Nanobody design against a DUF1801 domain-containing protein from a Chloroflexota bacterium

Target sequence: MSQDWSGPFAMRKPKPTRHAPAEVDEYLAAQAPVFRQTLAQLRDIITRVAPDCTERVAYRIPIFRLRKDFVAISAAKRHIGFHTMSKAIPVAMKDELKAQRIWVSGTTFHIKPGSDLPVELIEIALRARLAELAG

Starting nanobody, numbered sequentially like the target: EVQLVESGGGLVQAGGSLRLSCVASGIGEFSDVLAWYRQPPGNERDWVATIIPTFKLYADSVKGRFTVSRDNAKNTLYLQMNSLEPEDTATYYCWDAQPRIWGQGTLVTVSS

Backbone model:
Amino acid sequence: MSQDWSGPFAMRKPKPTRHAPAEVDEYLAAQAPVFRQTLAQLRDIITRVAPDCTERVAYRIPIFRLRKDFVAISAAKRHIGFHTMSKAIPVAMKDELKAQRIWVSGTTFHIKPGSDLPVELIEIALRARLAELAG
Amino acid sequence: EVQLVESGGGLVQAGGSLRLSCVASGIGEFSDVLAWYRQPPGNERDWVATIIPTFKLYADSVKGRFTVSRDNAKNTLYLQMNSLEPEDTATYYCWDAQPRIWGQGTLVTVSS
């Protein structure tokens, strides 16, 4: 009578963690398919360039963090936001990004959902952001 | 592995100039994204400049006085520092974005 195990699979619900990638998975799953596709591509590039970053949802968007907030991504009404969190990087890359049909505003690249990402330019932006945060 | 070695630091009078070098040694080449940082005595490391194939970025405090450049054939990154001020006194480090490594640093002291 001391054993509590009586069923074949008495599975307990895992306790959710506020820092787990599951928050970002849930955010992506909530988006329309074409937005989800572009966000997933950005997430893959970000984590490949900075495999030591952590992911969480804060301010209702996925944020990737190293020592400090590194970059973020979002689904807006008509575009994907890739937030470099740097004022200088979007300004410096504006013409190259415009040629790829990506606008820049503030710290953010505005990307059409479902578009072919210019992976090399996104990686350059990520590495430039790493250079800003390296110290 | 690649190692980064800075050189060219030293003592200089205010208003003077120095050119720092950073050489990549060992197997491999510099990545496309390189940077200079500096650490003033007793302070955190501050970003100074970044060089990327198509553009350069500078901290506001050094714009117009410092120029970053690279010579890919020599695996060398440079920082030309003009119109030096005592506030530029720091240990200067180069940094390579891939594999995200630091050099050992070179000390620059600017006396008034």

All structures and binding effects described here were computed, and none was observed experimentally.

1. The first change was A to L at position 97, in the binder's CDR3, where alanine lay against target R127. The variant was far more likely to bind, by the model, and became the current lead. Leucine kept R127 and also reached target L130, probably covering nonpolar surface that a methyl group could not. Other contacts shifted too: binder D60 gained a salt bridge to target K87, while binder R100 lost one to target D52.

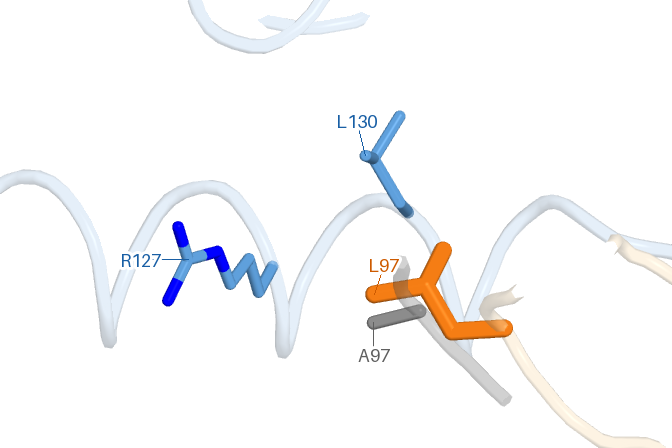
A to L at position 97 beside target R127 and L130, with the old side chain gray, the new one orange and target residues blue. In every panel, a dashed line is a polar contact in that particular model; a bond that most other predictions lack is treated as absent in the text.

2. In CDR2, F to Y at position 55 altered a ring that touched target A92, M93, I124 and A128. This was predicted to boost binding, and the variant became the current lead. Tyrosine kept all of those neighbors except A128, and binder L97 slipped away from target L130. The contacts did not explain the gain, though a hydroxyl may suit the edge of a nonpolar patch.

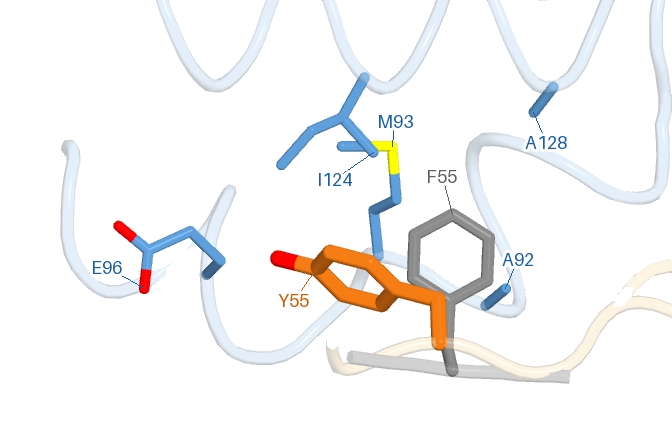
F to Y at position 55, with target A92, M93, E96, I124 and A128.

3. I to Q at position 52 replaced a CDR2 side chain resting on target I124 and R127. The variant underperformed the current lead in silico and was set aside. Glutamine formed a hydrogen bond to the backbone of I124 but gave up isoleucine's packing. In this setting, the polar bond apparently did not make up for the lost nonpolar contact.

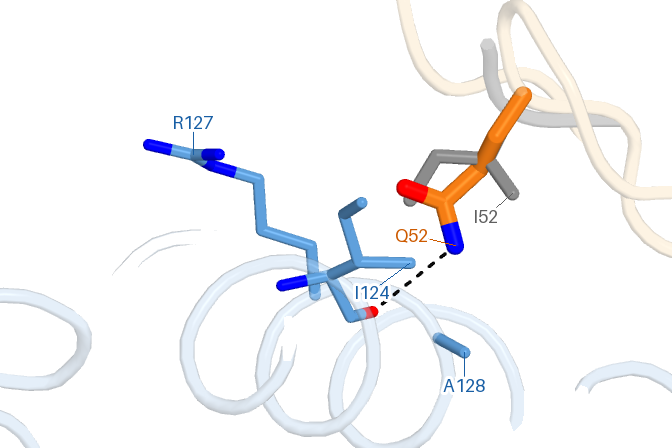
I to Q at position 52, with target I124, R127 and A128.

4. Y to E at position 55 exchanged the ring contacting target A92, M93 and I124 for an acidic group. It was predicted to destabilize the complex severely and was not kept. The model could not place this binder with confidence. A carboxylate is costly to bury against nonpolar side chains, and nearby target E96 may also have repelled it.

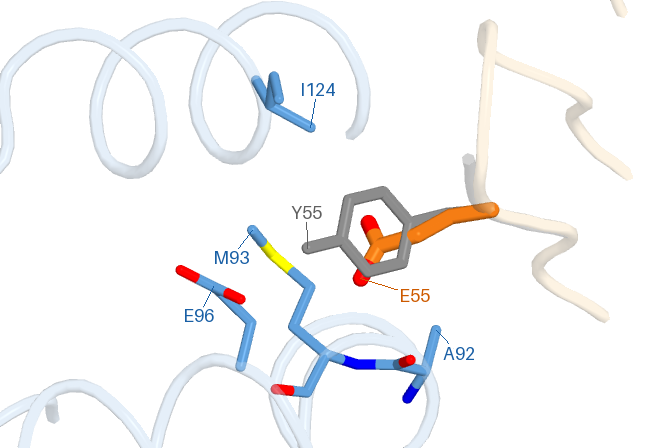
Y to E at position 55, overlaid on the earlier design's pose, with target A92, M93, E96 and I124.

5. L to F at position 57 changed a CDR2 residue that lay among target A88, I89, A92 and A128. The variant outperformed the current lead in silico and took its place. Phenylalanine left A88, kept the other neighbors and added M93, while binder Y55 lost touch with A92. The broad ring probably filled the space over these nonpolar helical residues better than leucine had.

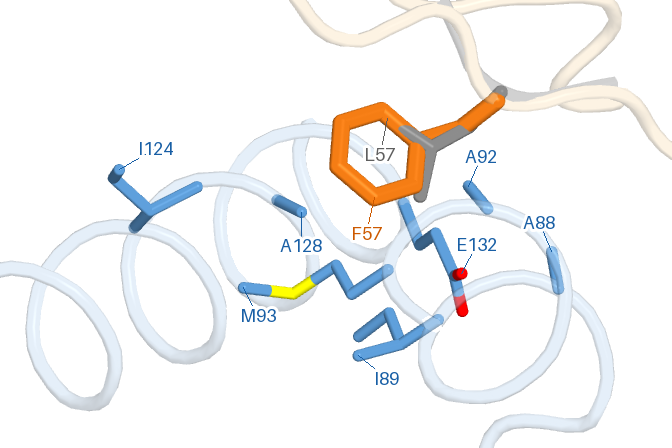
L to F at position 57, with target A88, I89, A92, M93 and A128 among the residues drawn.

6. Y to L at position 55 substituted an aliphatic side chain for the ring, which now touched target M93 and I124. Predicted binding was about the same, so the current lead kept tyrosine. Leucine lay against target E96 instead. With F57 covering the adjacent patch, an aromatic ring at position 55 seemed dispensable if another sizeable, uncharged side chain replaced it.

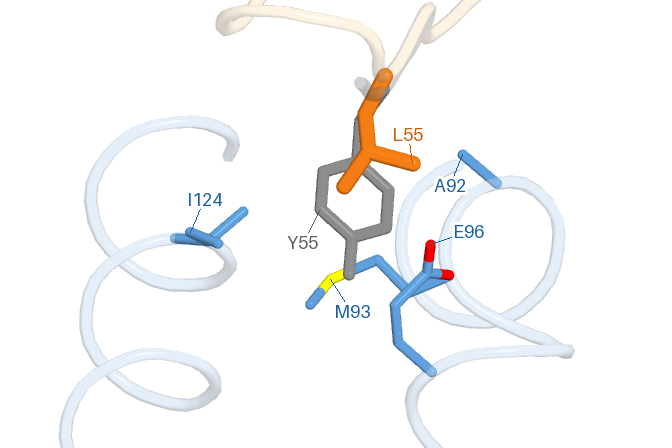
Y to L at position 55, with target A92, M93, E96 and I124.

7. F to R at position 57 put a positive charge where the ring had met target I89, A92, M93 and A128. By the model, this variant was much less likely to bind, and it was dropped. No reliable arrangement of the complex emerged. Those nonpolar residues offered no partner for a guanidinium group, which probably made arginine too costly to bury.

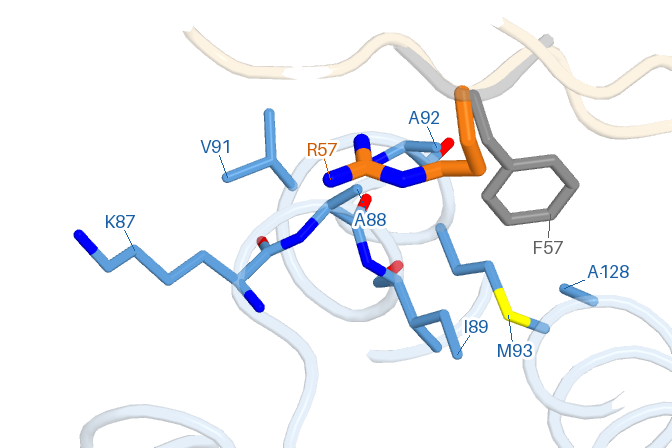
F to R at position 57, overlaid on the earlier design's pose, with nearby target residues including I89, A92, M93 and A128.

8. K to R at position 56 concerned a CDR2 residue that only grazed target A92. The variant performed on a par with the current lead in silico and was not adopted. Arginine was just as peripheral, although binder L97 lost its contact with target R127. Exchanging one positive side chain for another so far from the target presumably mattered little.

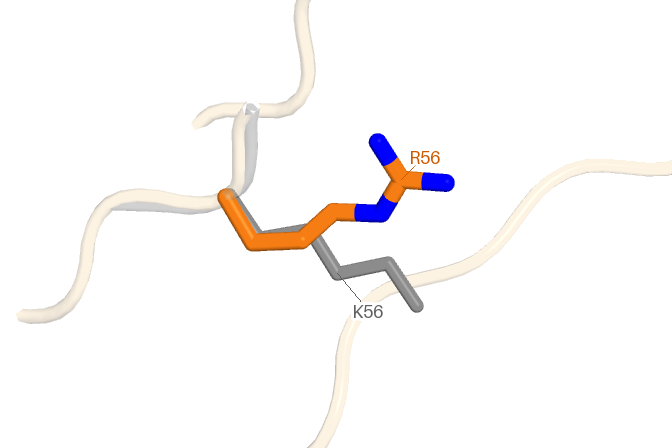
K to R at position 56, with the old binder overlaid on the new pose and no target residue close enough to be drawn.

9. T to D at position 50 replaced a small CDR2 residue that sat against target A131. The change was predicted to diminish binding sharply, and threonine stayed. The binder's position on the target became uncertain. Aspartate would probably have buried a charge against the alanine, close to the like charge of target E132.

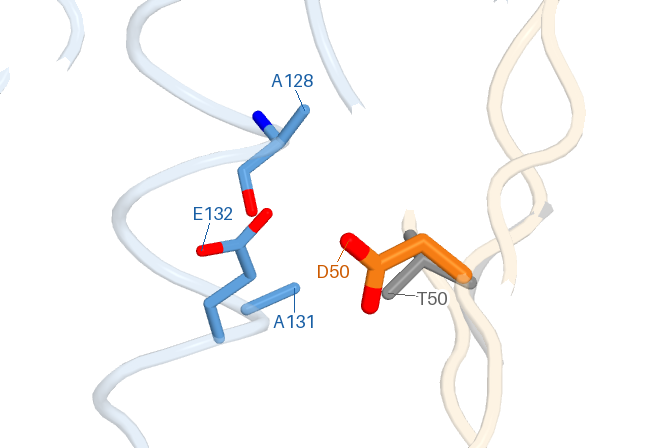
T to D at position 50, overlaid on the earlier design's pose, with target A128, A131 and E132.

10. F to I at position 57 swapped the ring on target I89, A92, M93 and A128 for a branched aliphatic group. The variant was less likely to bind, by the model, and was discarded. Isoleucine touched A88, I89 and A92 but missed M93 and A128. Binder Y55 regained A92 and formed a hydrogen bond to target E96, evidently without compensating. As with leucine, nonpolar character seemed to count for less without the ring's reach.

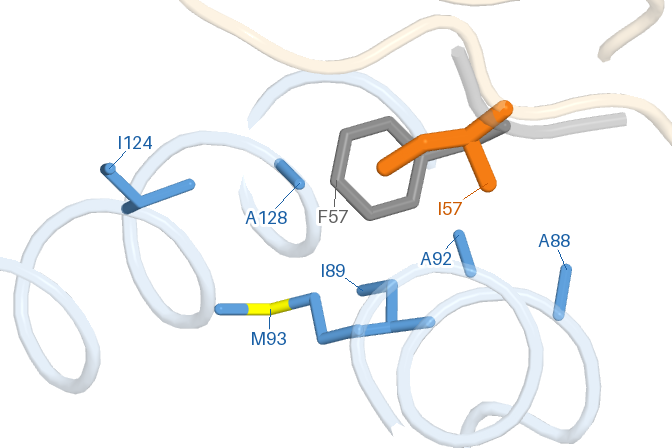
F to I at position 57, with target A88, I89, A92, M93, I124 and A128.

11. K to Y at position 56 replaced the lysine skimming target A92 with an aromatic residue. The predicted stability of the complex hardly moved, and the current lead stood. Tyrosine also made only glancing contact with A92, while neighboring binder Y55 picked up target E96. The ring apparently had little target surface within reach.

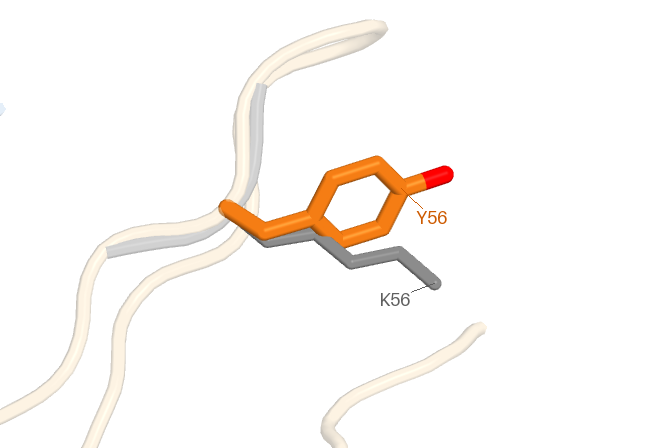
K to Y at position 56, with the old binder overlaid on the new pose and no target residue near enough to show.

12. In CDR3, W to M at position 95 replaced a large ring lying on target A131 and A134. The variant was about as likely to bind, by the model, and was not carried forward. Methionine preserved both contacts. Binder L97 moved from target R127 to L130, and binder R100 reached target A134. A flexible nonpolar chain seemed sufficient to cover the small alanines.

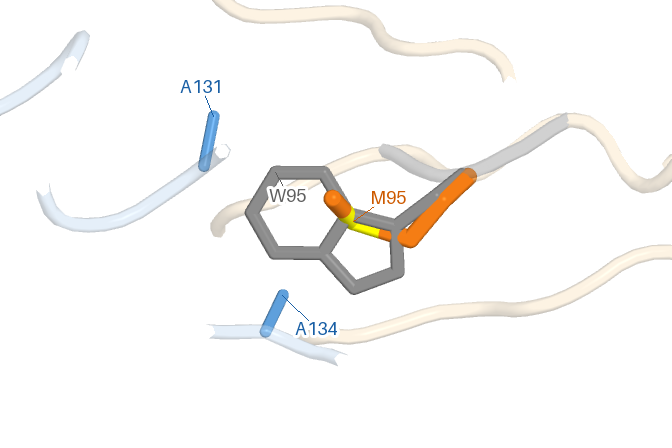
W to M at position 95, with target A131 and A134.

13. W to F at position 95 put a smaller ring in place of the tryptophan on target A131 and A134. Predicted binding was essentially unchanged, so tryptophan remained. Phenylalanine touched only A134. Binder L97 again traded target R127 for L130, and binder R100 formed a hydrogen bond to the backbone of A134. These adjustments may have offset the smaller footprint.

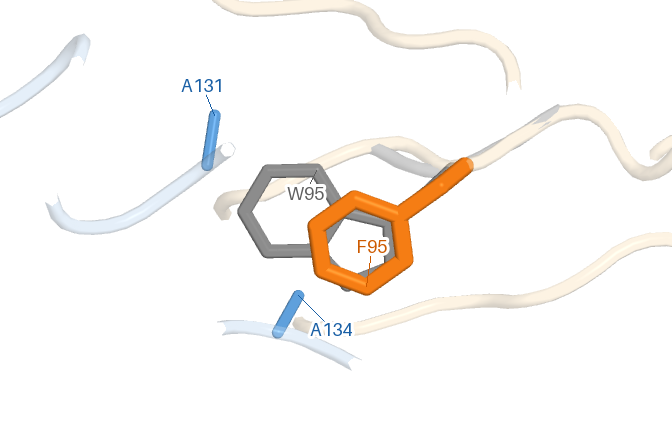
W to F at position 95, with target A131 and A134.

14. Y to G at position 55 removed the side chain that rested on target M93 and I124. The variant underperformed the current lead in silico by a wide margin and was rejected. The model gave no dependable placement for it. Since leucine had been tolerated, the likely cause was the loss of all nonpolar bulk, perhaps compounded by a more flexible CDR2 loop.

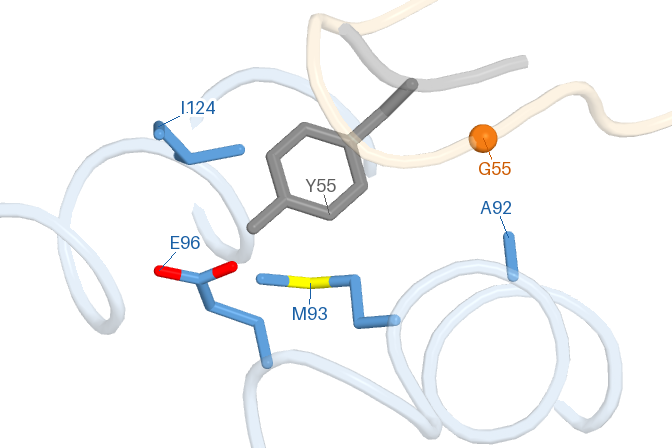
Y to G at position 55, overlaid on the earlier design's pose, with target A92, M93, E96 and I124.

15. K to M at position 56 took the charge off the residue at the fringe of target A92. It was predicted neither to boost nor to diminish binding appreciably, and lysine was retained. Methionine stayed at that fringe too. Together with arginine and tyrosine, it suggested that this position contributed little to the interface.

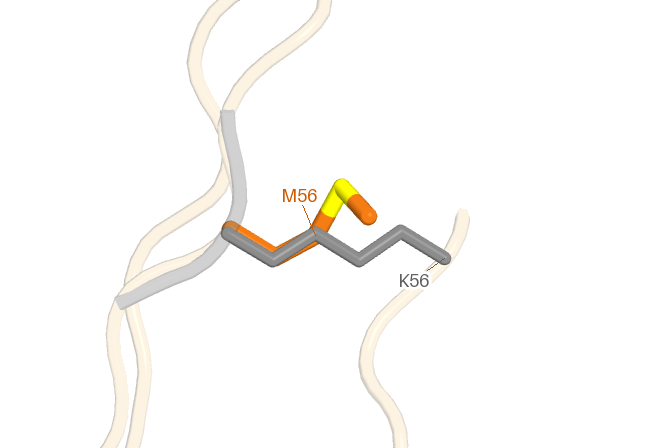
K to M at position 56, with no target residue close enough to be drawn.

16. I to Q at position 52 was tried again, now in a binder carrying F57, where isoleucine touched target R127 and A128. This time the variant roughly matched the current lead in silico, and isoleucine was kept. Glutamine again formed a hydrogen bond to the backbone of target I124. The ring at position 57 may have made packing at position 52 less important, though the contacts did not establish this.

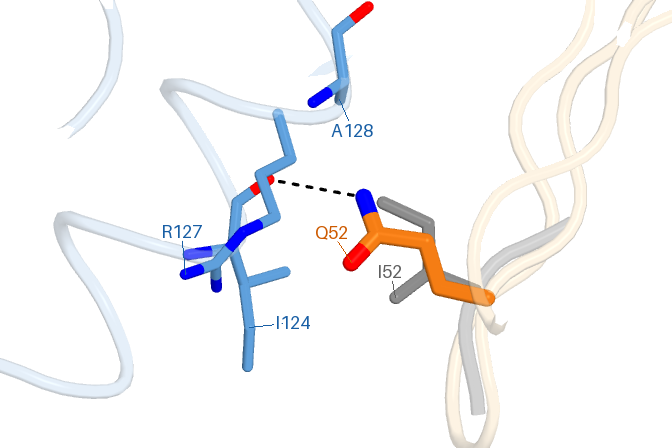
I to Q at position 52 in the binder carrying F57, with target I124, R127 and A128.

The best design overall was variant 5, which combined A to L at position 97, F to Y at position 55 and L to F at position 57. Its interface was modelled with confidence, and it was predicted to bind far better than the starting nanobody.

Final sequence: EVQLVESGGGLVQAGGSLRLSCVASGIGEFSDVLAWYRQPPGNERDWVATIIPTYKFYADSVKGRFTVSRDNAKNTLYLQMNSLEPEDTATYYCWDLQPRIWGQGTLVTVSS

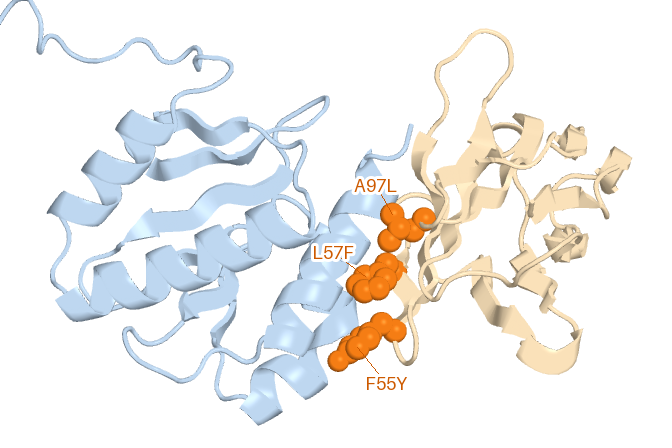
The whole final complex, with the target pale blue, the binder pale orange and the side chains that differ from the start shown as orange spheres.

For this target, the predictions favored nonpolar coverage of the helical surface spanning A88 to M93 and I124 to L133. Binder position 57 did best with phenylalanine, which reached target I89, A92, M93 and A128. Position 55 needed a sizeable, uncharged side chain, with tyrosine and leucine comparable. At position 97, leucine near target R127 was strongly preferred to alanine. Isoleucine was the safer choice at position 52, and the small, neutral threonine suited position 50. Position 95 accepted tryptophan, methionine or phenylalanine, and position 56 tolerated every replacement tried.

Binder V33 on target R127, W47 on target A88 and E132, and Y37 and W102 at the target's C-terminal end completed the interface, with Y37 forming hydrogen bonds to the target backbone. These were never varied, so their preferences remained untested. The predictions weighed most heavily against charges in the packed CDR2 surface (aspartate at 50, glutamate at 55 and arginine at 57) and against removing the side chain at position 55.